Target, a bacterial haloacid dehalogenase-like hydrolase (possibly a single domain of it): MKNLYLFDICGTIYRSNTTFDFLEFYLKENKRFKLYRTIYKSFFWKIINRALRSWLHYDLTRTLALRFLKGTSYSELSKQAKLFTEVYLSQVRNIEIYNTIEHLISIDKSKVILVSATIDVVAEAVADSLHCEQYYSTALEYKDGVCTGKMVKDLLGNKCMFLNEQGILHQIKSFFTDDLTDTDVLEYSEIKNIVCYPKTQKRWIKLIAQKKWEVAMLEY

Starting binder, a 121-residue nanobody (VHH): QVQLVESGGGVVQPGRSLRLSCAASGFDSNITYMGWYRQAPGKQRELVARISLFNGKINYADSVKGRFTISRDNSKNTMYLQMNSLKPEDTAVYYCAAYYAGNRGGQLDHWGQGTQVTVSS

Folding the sequences together gives this model.
Amino acid sequence: MKNLYLFDICGTIYRSNTTFDFLEFYLKENKRFKLYRTIYKSFFWKIINRALRSWLHYDLTRTLALRFLKGTSYSELSKQAKLFTEVYLSQVRNIEIYNTIEHLISIDKSKVILVSATIDVVAEAVADSLHCEQYYSTALEYKDGVCTGKMVKDLLGNKCMFLNEQGILHQIKSFFTDDLTDTDVLEYSEIKNIVCYPKTQKRWIKLIAQKKWEVAMLEY
Amino acid sequence: QVQLVESGGGVVQPGRSLRLSCAASGFDSNITYMGWYRQAPGKQRELVARISLFNGKINYADSVKGRFTISRDNSKNTMYLQMNSLKPEDTAVYYCAAYYAGNRGGQLDHWGQGTQVTVSS
């Protein structure tokens, strides 16, 4: 029975790459991170990382960026993620989707699940701000409550496999995403809700026509 | 392998107290929270209380605030729920649950088998 409502976080609920925006929020005074940011914004680095993402589903920029969290306690990360959600994300909501989530939760919160490649502390803070009990996200590694800078679970490019392993892939009534890498999950959703930005519009239109999908397009 | 075993349920009169225990084993360093959920007949499973294994932060459902207390004995890897001033509305099967980093909520968390709490005259 298809009865679950799934929502991506990054670019869907918020006009934000929440992992990188959180890192910039938390590490804004970190000199080594600032230098790294200059490097990964360079033309050659972007080409290399784009190739790795396209061919190997590996985001080197993101992987190395998370290493800057090594040595930070879960307690501090959780506190900062909550502040980030309250101060930064609150200003960049896709209000129609945000209101849809709040409405669905008021009806039956057991049917609403956030599914995102964002990191665990950010996903938790977002879920808490929405009164959403259920989420799946990328998970950082901790030893004695201290982040190692590594990931023990990465949902980037892996949402469909993960949802299948959790036994819910065939229960998706509605899925909201802005991310073209989520097309495999969209295949299993009865109602397909695409958050469309100008930069991805042409690719979405082509994909929808190729797949002969009926979709709800939310343009921003 | 994560195993959660509840104990301490029973039948009690209104206004009395009961203490639930959850013995946990097989945890790795990425279990972030433990908590208690309950399910009354014909109702959905609901959060009662949860506690962070990393910083001790506690969240309670509004319906139990001031009456229930969650605690943990790290040396025994055991979580407790002290339930005071019990009401007939607290009658339910109580489940112990554990949450990994990046996972939270019903269908995919680790659950115990449940222990029945019945509050009746």

The site centred on the target's strand residues Gln134 to Leu140 and the adjoining loops, which carried Glu133, Tyr142 and Lys153. Nearby helices contributed Tyr74, Ser75 and the acidic Asp120, Glu124 and Asp128. Numbering is sequential along each chain and follows no antibody scheme.

All structures were computed, and each outcome is a prediction drawn from the modelled interface, not a measurement. Each variant was made from, and compared with, the best design up to that point, called the template. Swaps were always in the binder.

## Variant 1: positions 30 and 54

Asparagine 30 to tryptophan in CDR1 was combined with phenylalanine 54 to isoleucine in CDR2. Asn30 had hydrogen-bonded to the backbone of target Leu140 and Tyr142 and rested against Val152, while Phe54 had lain against target Tyr74, Tyr142 and Gly145.

The variant ranked worse. It could not be placed reliably on the target, so its contacts were unknown. Losing either a small hydrogen-bonding amide or a flat aromatic face could have been responsible.

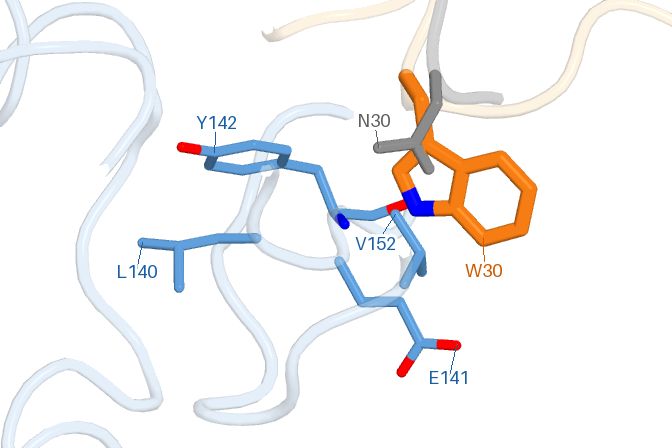
Asparagine 30 to tryptophan, with the old side chain in gray, the new one in orange, and target Leu140, Glu141, Tyr142 and Val152 in blue. Each close-up shows one of several predicted models, with close polar atoms joined by dashes; some don't hold up in repeat predictions, and the text doesn't count them.

## Variant 2: position 102

The single swap was glycine 102 to lysine in CDR3. The glycine had shared a backbone-to-backbone hydrogen bond with target Ser137.

Computed binding went down sharply, and no dependable pose emerged. Glycine lets a loop approach a strand closely and adopt angles that other residues disfavor, so a side chain probably crowded or reshaped this segment.

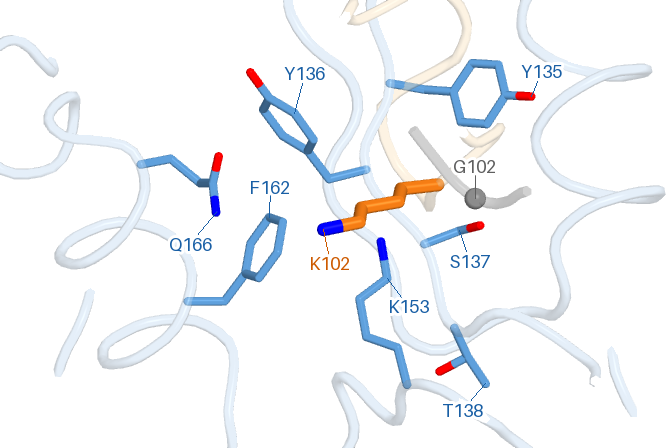
Glycine 102 to lysine, overlaid on the template's pose, near target Tyr136, Ser137 and Lys153.

## Variant 3: positions 33 and 102

Tyrosine 33 to asparagine in CDR1 accompanied glycine 102 to aspartate. Tyr33 had hydrogen-bonded to target Glu124, and Gly102 had paired with the backbone of target Ser137.

Together the swaps were expected to reduce affinity. The binding geometry was uncertain, but asparagine may have been too short to reach Glu124, and aspartate would have added both a side chain and a negative charge near target Asp120.

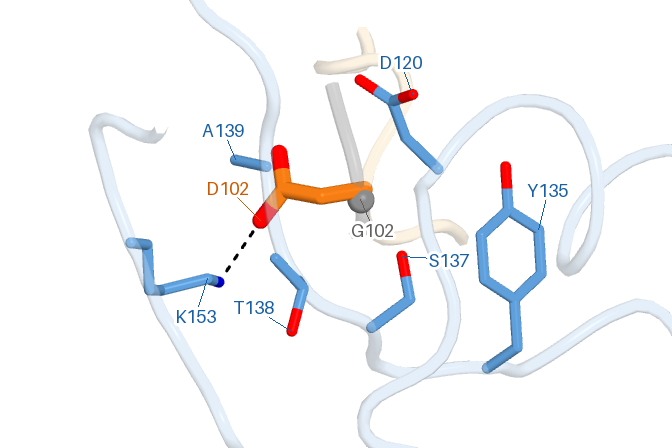
Glycine 102 to aspartate, with target Asp120, Ser137 and Lys153.

## Variant 4: positions 102 and 104

CDR3 received glycine 102 to leucine and arginine 104 to tyrosine. Alongside the glycine's bond to target Ser137, Arg104 had formed a salt bridge with target Asp128 and hydrogen bonds to the backbone of Cys132 and Glu133. It had also leaned on target Tyr135 and paired with its backbone.

This variant ranked far worse and yielded no trustworthy pose. Tyrosine cannot supply arginine's charge or its several hydrogen-bond donors, although replacing the glycine might have been enough to explain the drop.

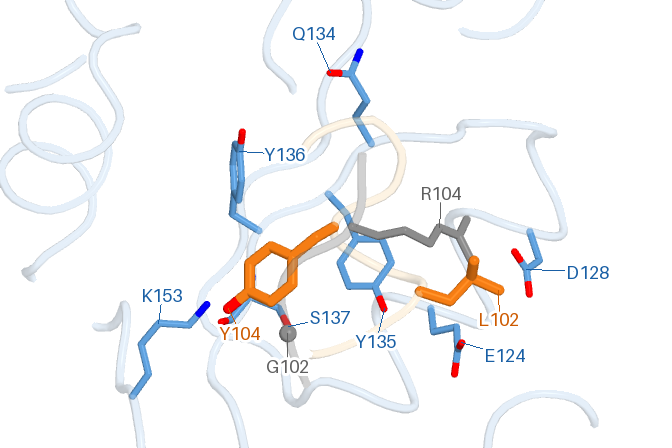
Arginine 104 to tyrosine and glycine 102 to leucine, overlaid on the template's pose, with target Asp128, Tyr135 and Ser137.

## Variant 5: position 52

Serine 52 to asparagine altered a CDR2 residue that had made no consistent contact with the target.

The modelled interface improved, and this variant became the template. Asn52 only grazed target Tyr74, which did little to explain the gain. Its longer amide may have brought a hydrogen-bonding group nearer the target surface.

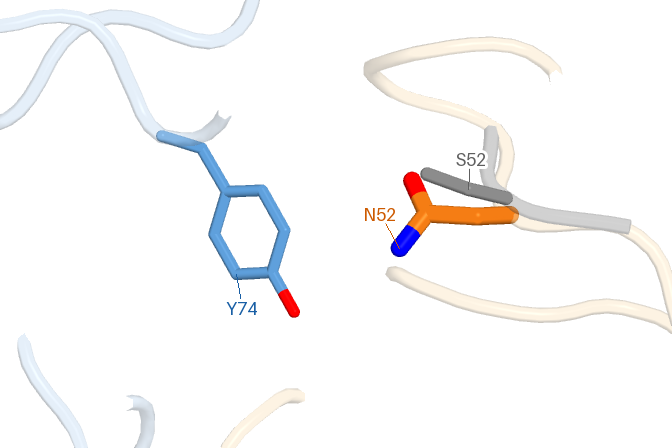
Serine 52 to asparagine, beside target Tyr74.

## Variant 6: positions 30 and 101

Asparagine 30 to threonine was paired with alanine 101 to arginine in CDR3. Asn30 had bonded to the backbone of target Leu140 and Tyr142 and touched Val152, and Ala101 had sat against target Asp120.

Computed binding fell steeply, and the complex could not be modelled with confidence. Threonine probably could not reproduce the amide's bonds, and arginine may have been too bulky for the alanine's place despite the nearby acid. The two effects could not be separated.

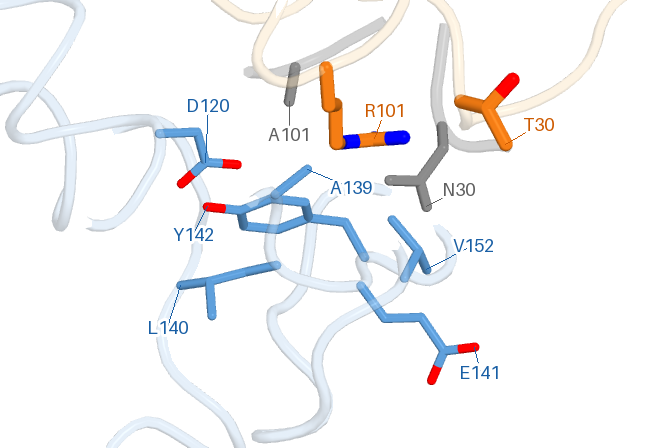
Alanine 101 to arginine and asparagine 30 to threonine, with target Asp120, Leu140, Tyr142 and Val152.

## Variant 7: positions 55 and 106

The swaps were asparagine 55 to threonine in CDR2 and glycine 106 to proline in CDR3. Asn55 had brushed target Tyr74 and Ser75, and Gly106 had made marginal contact with target Tyr136.

The pair was expected to enhance affinity greatly, and both swaps entered the template. Thr55 now packed against Tyr74 and Ser75, while Pro106 settled onto target Ile113, Gln134 and Tyr136. Threonine's methyl group and proline's ring offered compact nonpolar surface where contact had been loose, and proline may also have stiffened CDR3 in a suitable shape. This variant alone did not show how the gain was shared.

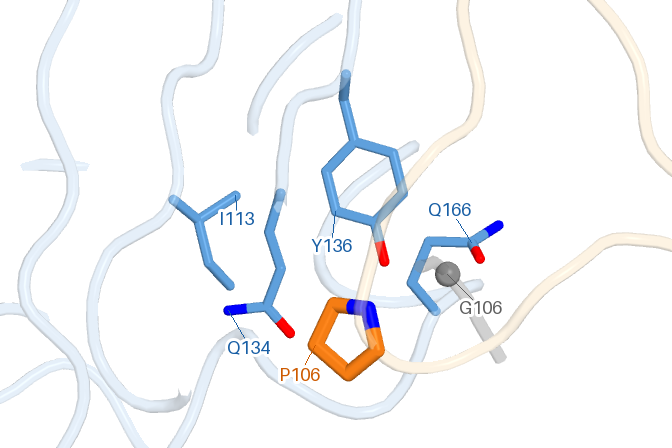
Glycine 106 to proline, with target Ile113, Gln134, Tyr136 and Gln166.

## Variant 8: positions 30 and 52

Asparagine 30 to proline was made with asparagine 52 to arginine. In this template, Asn30 had touched target Glu141 and bonded to the Tyr142 backbone, while Asn52 had just reached target Tyr74.

The modelled interface deteriorated markedly. Arg52 formed salt bridges with target Glu124 and Asp128, but Pro30 scarcely met Tyr142. Binder Ser29 and Phe54 also lost their contacts with Tyr142, and Thr55 left Tyr74. Proline has no hydrogen-bond donor and may have distorted CDR1, or the arginine may have shifted the binder. In either case, the new salt bridges did not compensate.

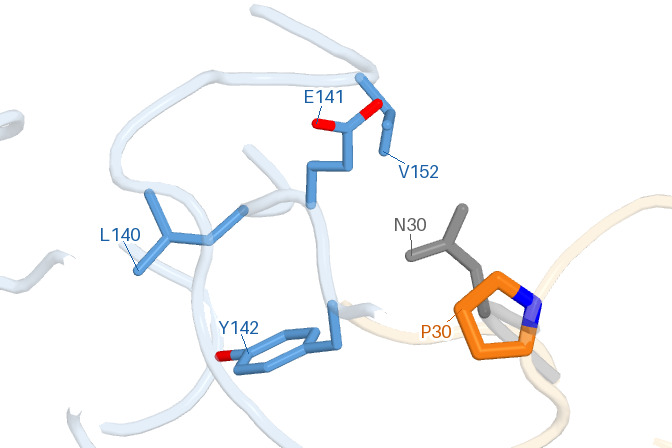
Asparagine 30 to proline, with target Leu140, Glu141, Tyr142 and Val152.

## Variant 9: positions 55 and 104

This variant carried threonine 55 to glutamine and arginine 104 to phenylalanine. Thr55 had rested on target Tyr74 and Ser75, and Arg104 had engaged target Asp128, Cys132, Glu133 and Tyr135.

It ranked far below the template. Phe104 kept the backbone bond and packing with Tyr135 but none of arginine's other interactions, and Gln55 retained only Tyr74. The salt bridge from binder Arg50 to target Glu133 disappeared, as did the contact of binder Pro106 with target Tyr136. Losing the polar network around position 104 was a likely cause, though that swap was not tested alone.

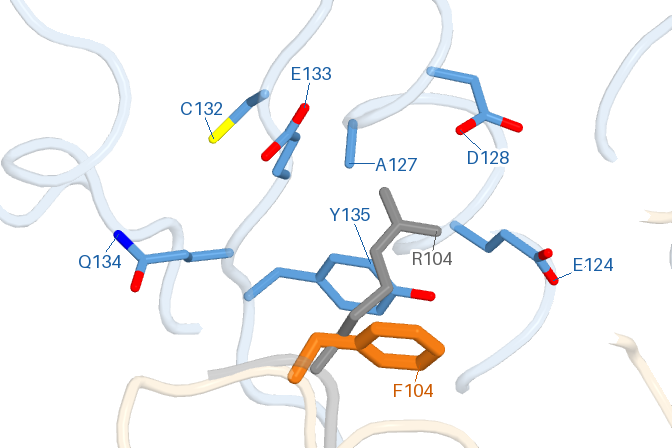
Arginine 104 to phenylalanine, with target Asp128, Cys132, Glu133 and Tyr135.

## Variant 10: positions 50 and 55

In CDR2, arginine 50 to lysine was combined with threonine 55 to glutamine. Arg50 had formed a salt bridge with target Glu133, and Thr55 had contacted target Tyr74 and Ser75.

Computed binding went down. Gln55 preserved both contacts, whereas Lys50 found no stable partner. Elsewhere, binder Ala101 gained a backbone bond to target Tyr135, binder Arg104 packed against Glu133, and binder Lys57 was no longer close to the like-charged target Lys82, yet these changes were not enough. Lysine may have lacked the reach and geometry of arginine, although a cost from glutamine could not be excluded.

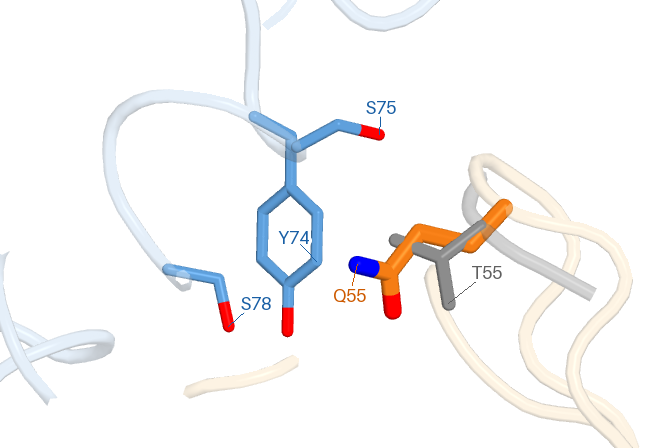
Threonine 55 to glutamine, with target Tyr74, Ser75 and Ser78.

## Variant 11: position 106

Proline 106 to asparagine was tested alone. The proline ring had lain across target Ile113, Gln134 and Tyr136.

The swap was expected to reduce affinity substantially. Asn106 made only a backbone hydrogen bond to Gln134. New contacts from binder Asn103 to target Lys153 and from binder Gln107 to target Ile168 did not make up the difference. This isolated the value of proline, which probably came from its nonpolar packing, its rigidity, or both.

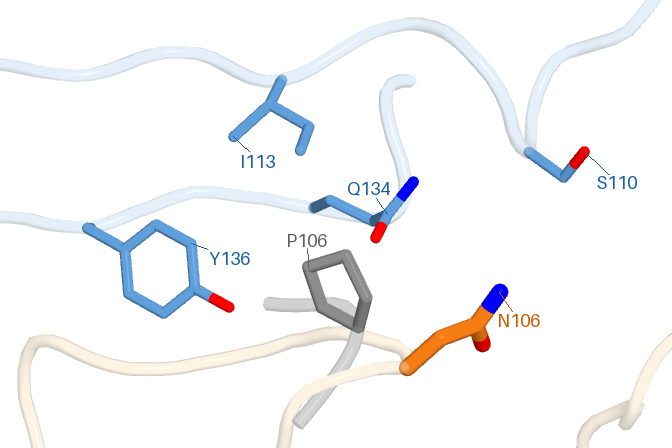
Proline 106 to asparagine, with target Ser110, Ile113, Gln134 and Tyr136.

## Variant 12: positions 99 and 108

Tyrosine 99 to tryptophan and leucine 108 to alanine lay toward opposite ends of CDR3. Neither old residue had held a lasting contact with the target in this template.

The variant ranked better, and both swaps were carried forward. The new residues likewise made no regular contact. However, binder Asn30 regained its bond to the target Leu140 backbone, and binder Tyr33 gained a hydrogen bond and packing with target Tyr135. Binder Asn30, Phe54 and Thr55 lost packing with target Glu141, Tyr142 and Ser75, respectively. The benefit was presumably indirect, perhaps through a change in how the loops sat, and could not be assigned to either swap.

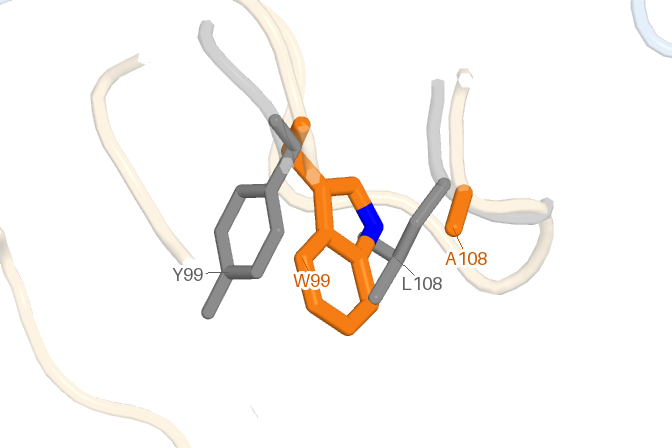
Tyrosine 99 to tryptophan and leucine 108 to alanine, with no target residue near enough to be drawn.

## Variant 13: position 102

Glycine 102 to arginine was the only swap. In this template, the glycine backbone had bonded to both Ser137 and Lys153 of the target.

A large deterioration of the modelled interface followed. Arg102 kept the Ser137 bond and lay against target Ala139 and Lys153, and binder Ala101 gained contacts with target Asp120 and Tyr135. The bond to Lys153 was gone, however. In CDR1, Ser29 and Asn30 lost their bonds to target Tyr142 and Leu140, respectively, and Tyr33 stopped packing against Tyr135. Making room for a side chain here seemed to disturb the neighboring loop.

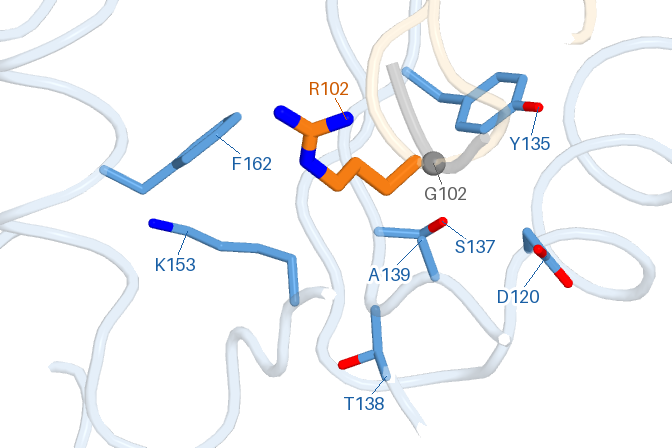
Glycine 102 to arginine, with target Asp120, Tyr135, Ser137, Ala139 and Lys153.

## Variant 14: positions 29 and 107

Serine 29 to leucine in CDR1 came with glutamine 107 to aspartate in CDR3. Ser29 had hydrogen-bonded to the backbone of target Tyr142, and Gln107 had skimmed target Gln166.

Computed binding declined. Leu29 made no persistent contact, Asp107 remained at the fringe of Gln166, and binder Asn59 lost a hydrogen bond to target Glu133. Removal of the serine hydroxyl was the simplest explanation, though the added negative charge may have contributed.

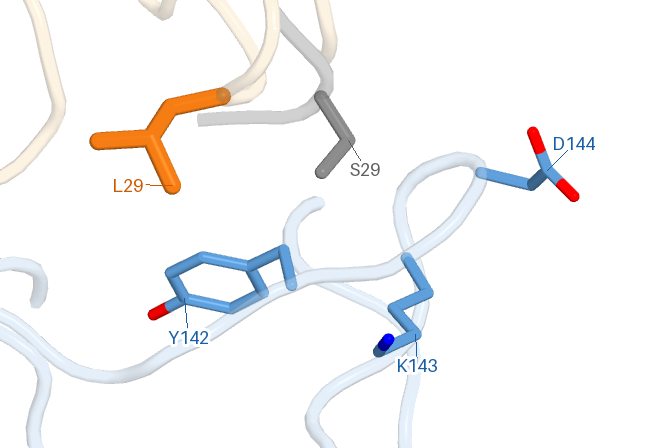
Serine 29 to leucine, with target Tyr142, Lys143 and Asp144.

## The resulting design

The best design overall was variant 12: QVQLVESGGGVVQPGRSLRLSCAASGFDSNITYMGWYRQAPGKQRELVARINLFTGKINYADSVKGRFTISRDNSKNTMYLQMNSLKPEDTAVYYCAAWYAGNRGPQADHWGQGTQVTVSS

It carried serine 52 to asparagine, asparagine 55 to threonine, tyrosine 99 to tryptophan, glycine 106 to proline and leucine 108 to alanine. It ranked far better than the starting binder, and its interface was predicted with confidence. In this model, binder Asn52 hydrogen-bonded to target Glu124, and binder Lys57 formed a salt bridge with target Asp128.

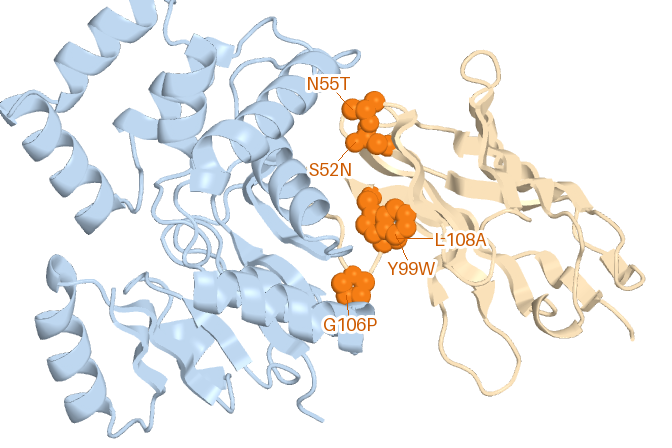
The whole final complex, with the target in pale blue, the binder in pale orange and the side chains that differ from the start as orange spheres.

## What the predictions favored

Along the target strand, the predictions favored a close-fitting CDR3: glycine at 102 against target Ser137, arginine at 104 for target Asp128 and the nearby backbone, and proline at 106 over target Ile113, Gln134 and Tyr136. Single swaps supported the glycine and proline, while the evidence for arginine came from paired swaps.

In CDR1, they favored small polar side chains, Ser29 and Asn30, for the target backbone around Tyr142, with Tyr33 reaching target Glu124 and Tyr135. In CDR2, they favored Arg50 opposite target Glu133, the neutral amide of Asn52, and aromatic Phe54 with compact Thr55 against target Tyr74. Of these, only Asn52 was tested alone. Trp99 with Ala108 appeared to help indirectly.

The predictions argued against any side chain at binder position 102, aromatic replacements at 104, and loss of the ring at 106. They also disfavored giving up the CDR1 hydrogen bonds to the target backbone, even when new salt bridges or packing appeared elsewhere.